# Reshaping an antibody interface against Brain chitinase and chia

The target was Brain chitinase and chia from Eumetazoa, possibly a single domain of it: MKSFLRSVILLVTTVLMSNVSARNWREGDGGLVRWDFDCNFNRHDIQFMPSLPEQCGGVCIANRRCTHFTHSGGTCALKRNTGSSFREDSLSGHTCGFVLNRSGQPLP

The starting design was an antibody Fv: VH: EVQLVESGGGLVQPGGSLRLSCAASGFTFSDYSMNWVRQAPGKGLEWVSYIHFSLGNTYYADSVKGRFTISRDNAKNSLYLQMNSLRAEDTAVYYCARIPFNYDDDGSEEDKSYWGQGTLVTVSS VL: DIVMTQSPLSLPVTPGEPASISCRSSQSLLLNKGVTLLDWYLQKPGQSPQLLIYLGSNRASGVPDRFSGSGSGTDFTLKISRVEAEDVGVYYCMQFYRLITFGQGTRLEIK

Predicted structure:
């Protein structure tokens, strides 16, 4: 019972700490994008382009291969991951987002 | 083979105007943002201007802002730089460039930058 | 704007010897938790610039393995393990974290 209970608590704690939908995503680009402040998607970069933070979603939309993005400084990092899901983390000075109906899709 | 070929350089007096062209081939021009970069004789590289491939966004170095206008015609696979109110310090070789590179591992994109051969603009009396 | 400072500006090297070129940015070029928005270019005499190193440390296609890039944050280094005659030219670092800025260039010459 002790071993089982600790295993159940660990699994529940791990699931609760996953933060699959903890962020209150903001709507952007006519409803096609979800984005937020203090936000980073790591890795899977395909292109880097100058933009304002609010323009990065549109830049991603314009590149059909882009599924999600991170913006920092004056640069939009366009990303592609069509495998399973991808997760953001918190990072000061960054904004990040994803294009609806492109994220989580299999690679072509 | 990717090629970028600049033209339209020449001798012009201060205060004059000149329009540079860059003919692109070997890639889908309308998918790529483009830049102008210049190099004064015996000096280093200086970024001049950028144009986005689809959003109409343009950016300029402070030294040319208000005097130079970047534009493109995707139907002609061409990039342009309109240079007005030219000054002696604008004397340089002007390069058309696709930079920075595309970071893509699917094998259809190259991890190199692409630069033209440049065209010389001389601004002197 | 981000200022890029290279040193040395002139680098005479004996063939077969190593070379090292420094580039320093006025602010961090780090995006995400590990992406360095800095490239290295070589301009050989009479030629257009060509990419050597992208994103701080990755060799571009066709670049010999005697070239390597390192550094992070604001301090970056390009190394050539054994200089060859074909390496003569001007080396530039380029940031693209905020627009584009080049370093002043380092002229590598055979002495």

All structures and binding effects here were judged from computer predictions, not measured. Numbering is sequential along each chain. Antibody residues are marked VH or VL, and unmarked residues belong to the target.

The light chain gathered VL Val35, Leu37, Leu55 and Phe96 around the target's Phe48, on a strand, while VL Leu31 and VL Tyr97 met Ser72. CDR-H2 covered Met49, Pro50 and a helix bearing Gln55, Val59 and Ala62. CDR-H3 paired with the backbone of Ile46 and formed salt bridges to Arg65. Each round modified the best design so far, called the template.

## Round 1: VH Tyr50→Phe + VH Asn102→Leu

VH Tyr50 in CDR-H2 rested on Pro50, and VH Asn102 in CDR-H3 hydrogen-bonded to Gln47. The variant ranked higher and became the template. VH Phe50 reached Met49 as well as Pro50, while VH Leu102 lay against Gln47 without the bond. Nonpolar contact may suit this strand, though neither replacement was tested alone.

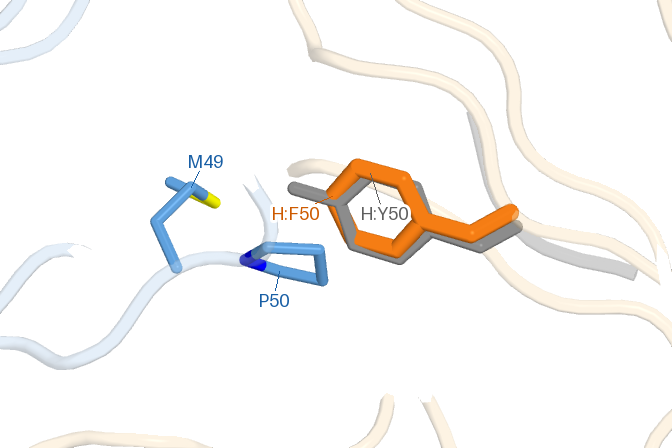
VH Tyr50→Phe beside Met49 and Pro50, with the old side chain gray, the new one orange and target residues blue. Dashes in these pictures mark polar contacts in a single prediction; the discussion ignores those that don't recur across predictions.

## Round 2: VH Tyr59→Thr + VL Asn32→His + VL Lys33→Tyr

VH Tyr59 in CDR-H2 touched Pro50 and hydrogen-bonded to Gln55. In CDR-L1, the backbone of VL Asn32 bonded to His94, and VL Lys33 touched Leu91 and formed a salt bridge with Asp89. Predicted affinity decreased sharply. The complex could not be modelled reliably, so blaming the missing ring or charge is conjecture.

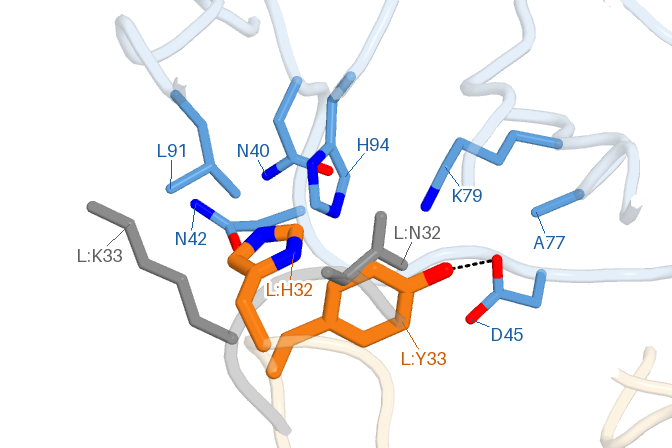
VL Asn32→His + VL Lys33→Tyr near Asn40, Asn42, Leu91 and His94.

## Round 3: VH Phe50→Tyr + VL Asn32→Ser

VH Phe50 lay against Met49 and Pro50, and VL Asn32 bonded to His94. This pair ranked lower. The restored tyrosine lost Met49, and VL Ser32 only grazed Asn40 and Asn42. VL Leu31 took over the His94 bond, but the Asp89 salt bridge disappeared. Either site could explain the decline.

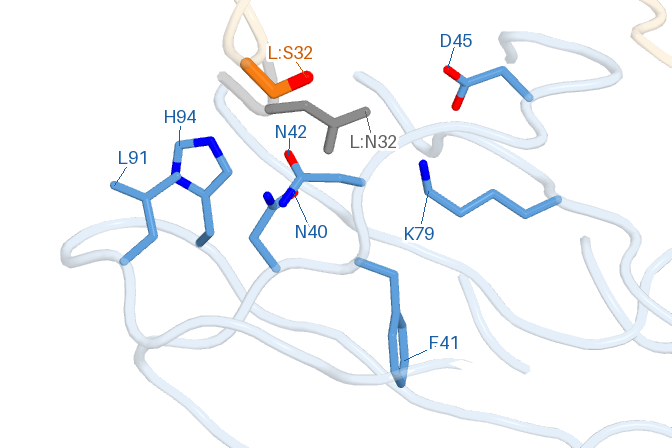
VL Asn32→Ser among Asn40, Asn42, Asp45 and His94.

## Round 4: VH Phe50→Ile + VH Phe53→Val + VH Asn57→Asp

Within CDR-H2, VH Phe50 covered Met49 and Pro50, VH Phe53 met Ala62, and VH Asn57 brushed Gln55 and Val59. The result was a far poorer predicted binder, with no dependable pose. Removing two rings and adding a charge may suit this largely nonpolar patch badly.

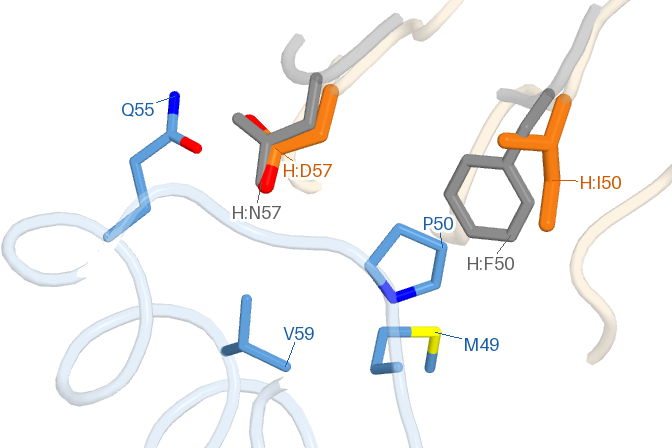
VH Asn57→Asp + VH Phe50→Ile, overlaid on the template's pose, with Met49, Pro50, Gln55 and Val59.

## Round 5: VH His52→Tyr + VH Phe53→Gly + VH Asn57→Val

VH His52 leaned on Met49 and VH Phe53 on Ala62, while VH Asn57 skimmed the helix. These replacements were predicted to impair binding severely. The placement was too uncertain to interpret, although glycine might have loosened the loop.

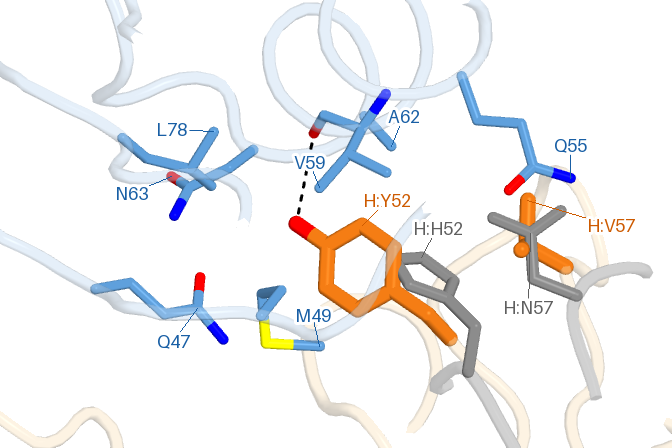
VH His52→Tyr + VH Asn57→Val near Met49, Gln55, Val59 and Ala62.

## Round 6: VL Leu37→His + VL Phe96→Met

VL Leu37 in CDR-L1 and VL Phe96 in CDR-L3 both contacted Phe48 and Thr75. The variant ranked far lower, and the antibody shifted. VL His37 bonded to the Ile46 backbone, and the backbone of VL Met96 to Gln47. These bonds apparently could not replace the hydrophobic enclosure of Phe48.

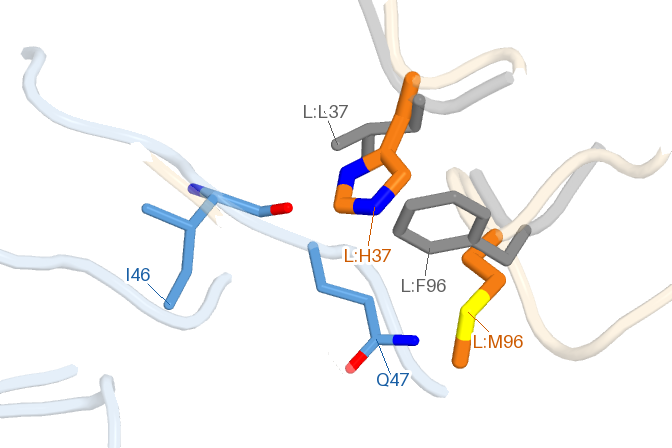
VL Phe96→Met + VL Leu37→His beside Ile46 and Gln47, with the template overlaid on the new pose.

## Round 7: VH Tyr59→Thr + VH Asp104→Asn + VL Leu31→Ile

VH Tyr59 engaged Pro50 and Gln55, VH Asp104 in CDR-H3 just reached Arg65, and VL Leu31 in CDR-L1 touched Ser72 and Thr75. Predicted affinity fell steeply. VH Thr59 scarcely met Pro50, VH Asn104 had no lasting contact, and VL Ile31 kept only Ser72. The β-branched side chains probably lacked reach.

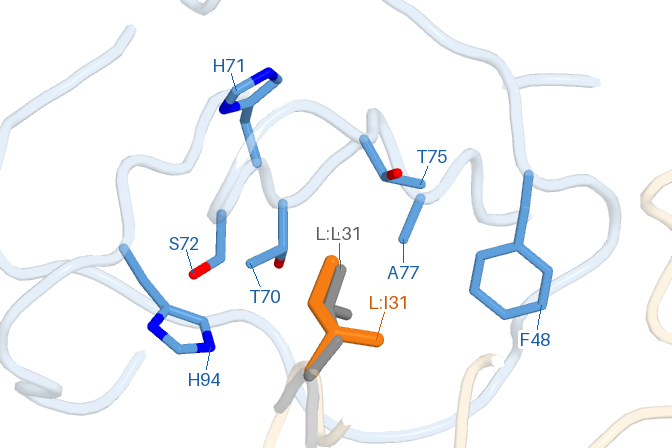
VL Leu31→Ile with Phe48, Ser72, Thr75 and Ala77.

## Round 8: VH Ser54→Leu + VL Leu55→Pro

VH Ser54 in CDR-H2 grazed Ala62, and VL Leu55 in CDR-L2 sat against Phe48. The design ranked much lower and yielded no trustworthy pose. Crowding at the helix or loop distortion by proline is a possible cause.

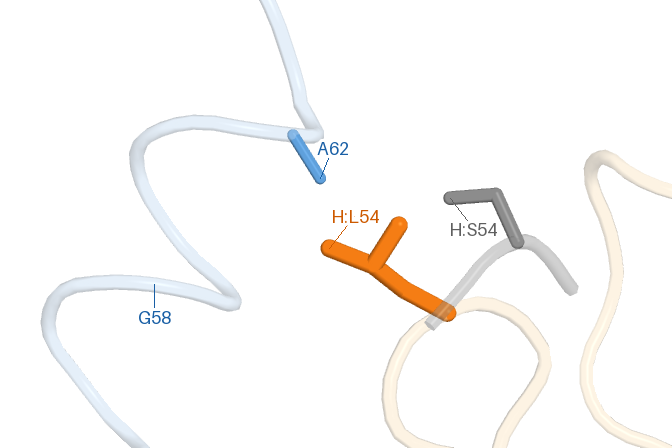
VH Ser54→Leu beside Gly58 and Ala62.

## Round 9: VL Leu31→Met + VL Arg98→Asp

In the template, still that of round 1, VL Leu31 touched Ser72 and Thr75, and VL Arg98 in CDR-L3 touched Gly74. Predicted affinity increased, and both replacements were carried forward. VL Met31 added Phe48, Thr70, His71 and Ala77, while VL Asp98 stayed on Gly74. Flexible methionine seemed to fill the space better, but the charge reversal may also have contributed.

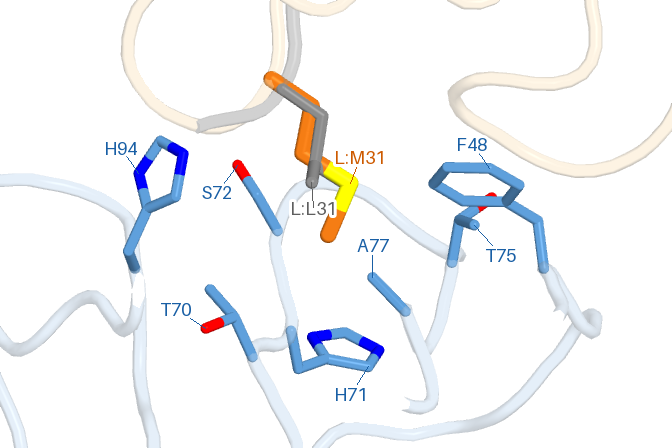
VL Leu31→Met with Phe48, Thr70, His71, Ser72, Thr75 and Ala77.

## Round 10: VL Met31→Asn + VL Asn32→Thr + VL Phe96→Ala

VL Met31 spanned that patch, VL Asn32 met Asn40 and His94, and VL Phe96 engaged Phe48 and Thr75. A much poorer predicted binder resulted. Its contacts could not be assigned with confidence, but less nonpolar bulk around Phe48 plausibly mattered.

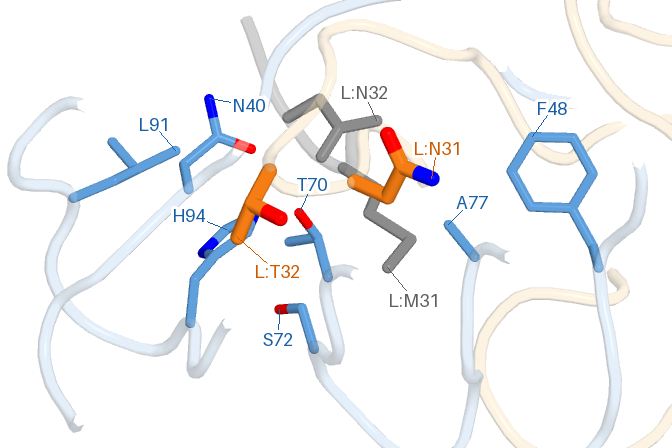
VL Met31→Asn + VL Asn32→Thr, overlaid on the template's pose, near Asn40, Phe48, Ser72 and His94.

## Round 11: VH Ser33→Phe + VH Tyr59→Ser + VH Tyr103→Asp

VH Ser33 in CDR-H1 brushed Met49, and VH Tyr59 contacted Pro50, Ser51 and Gln55. VH Tyr103 in CDR-H3 touched Phe48 and paired with the Ile46 backbone. The combination ranked far lower. VH Phe33 covered Met49 and Pro50, but VH Ser59 disengaged and CDR-H2 lost contacts with Val59 and Ala62. VH Asp103 met Ile46, Phe48 and Asp45, whose like charge may have repelled it.

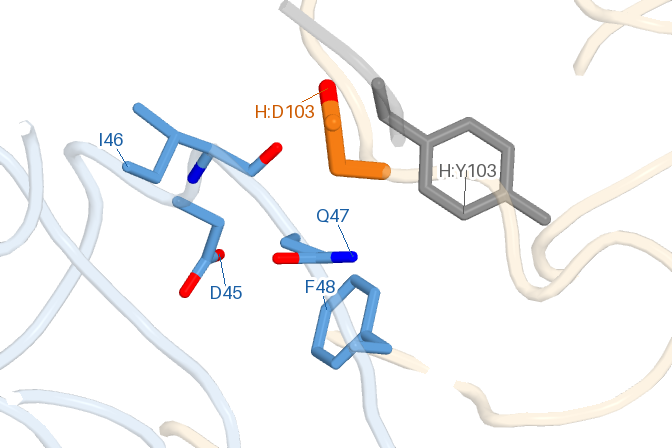
VH Tyr103→Asp alongside Asp45, Ile46, Gln47 and Phe48.

## Round 12: VL Leu55→Tyr + VL Tyr97→Ala

VL Leu55 touched Phe48, while VL Tyr97 in CDR-L3 hydrogen-bonded along the turn from Ser72 to Thr75. The pair was predicted to impair binding greatly. VL Tyr55 retained Phe48, but VL Ala97 kept only a backbone bond to Thr75. Losing hold of the turn was the likelier cause.

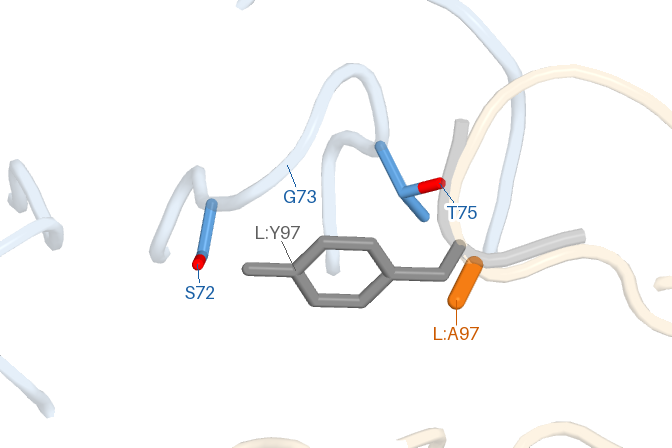
VL Tyr97→Ala with Ser72, Gly73 and Thr75.

## Round 13: VL Met31→Phe + VL Tyr97→Phe

VL Met31 covered the patch from Phe48 to Ser72, and the VL Tyr97 hydroxyl bonded to Ser72 and Gly73. Predicted affinity was essentially unchanged, so the template stayed. VL Phe31 kept methionine's partners, and VL Phe97 lost the hydroxyl bonds but still lay on the turn. Alongside round 12, this suggested that the ring mattered more than the hydroxyl.

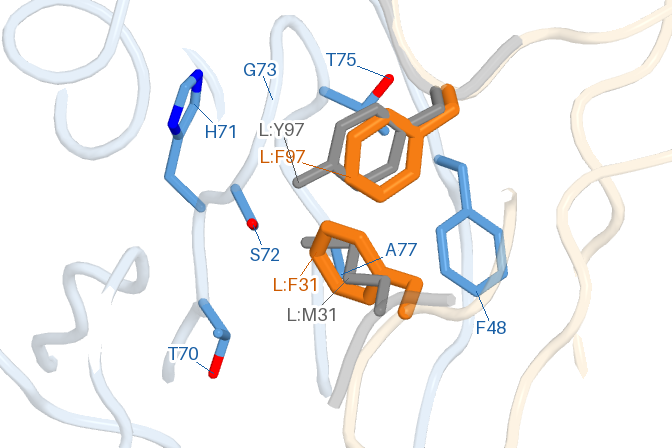
VL Met31→Phe + VL Tyr97→Phe with Phe48, Ser72, Gly73 and Thr75.

## Round 14: VH Phe53→Trp + VH Asn57→Ile + VH Pro100→Phe

VH Phe53 met Ala62, VH Asn57 skimmed Gln55 and Val59, and VH Pro100 in CDR-H3 had no consistent partner. This was a better predicted binder, and all three replacements were kept. VH Trp53 retained Ala62, and VH Ile57 settled against Gln55. VH Phe100 covered Phe48, Met49 and Pro50 and bonded through its backbone to Gln47, although VH Phe101 lost Phe48 and VH His52 lost Met49. The added nonpolar surface probably outweighed those losses.

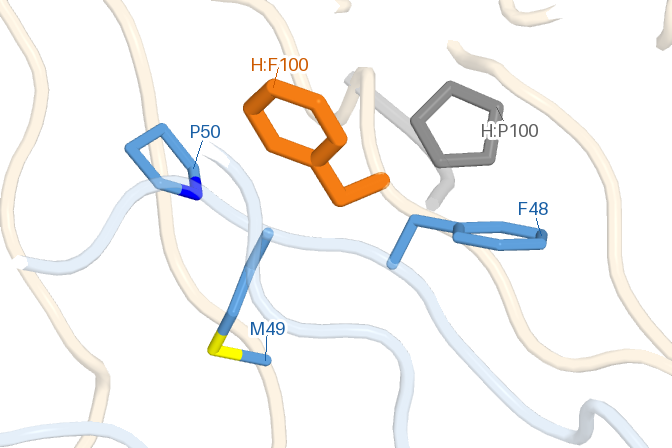
VH Pro100→Phe beside Phe48, Met49 and Pro50.

## The resulting design

The round 14 design was the best overall and ranked far higher than the start: VH: EVQLVESGGGLVQPGGSLRLSCAASGFTFSDYSMNWVRQAPGKGLEWVSFIHWSLGITYYADSVKGRFTISRDNAKNSLYLQMNSLRAEDTAVYYCARIFFLYDDDGSEEDKSYWGQGTLVTVSS VL: DIVMTQSPLSLPVTPGEPASISCRSSQSLLMNKGVTLLDWYLQKPGQSPQLLIYLGSNRASGVPDRFSGSGSGTDFTLKISRVEAEDVGVYYCMQFYDLITFGQGTRLEIK

It carried VH Tyr50→Phe + Phe53→Trp + Asn57→Ile + Pro100→Phe + Asn102→Leu, and VL Leu31→Met + Arg98→Asp.

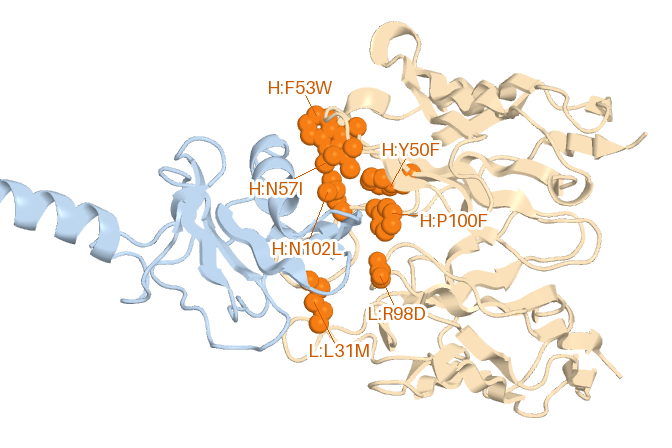
The final complex, with the target pale blue, the binder pale orange and side chains that differ from the start as orange spheres.

## What this target wants

The predictions favored hydrophobic cover over Phe48, Met49 and Pro50, supplied by rings at VH 50, VH 100, VH 103 and VL 96 and leucines at VL 37 and VL 55. Around Ser72, they favored methionine or phenylalanine at VL 31 and an aromatic ring at VL 97. At the helix, the higher-ranked designs kept tyrosine at VH 59 and a large aromatic at VH 53. They also retained lysine at VL 33, opposite Asp89.

The predictions disfavored shrinking these aromatics, introducing polar side chains or proline around Phe48, and placing an acid beside Asp45. Because replacements always came in groups, each single-position preference remains an inference.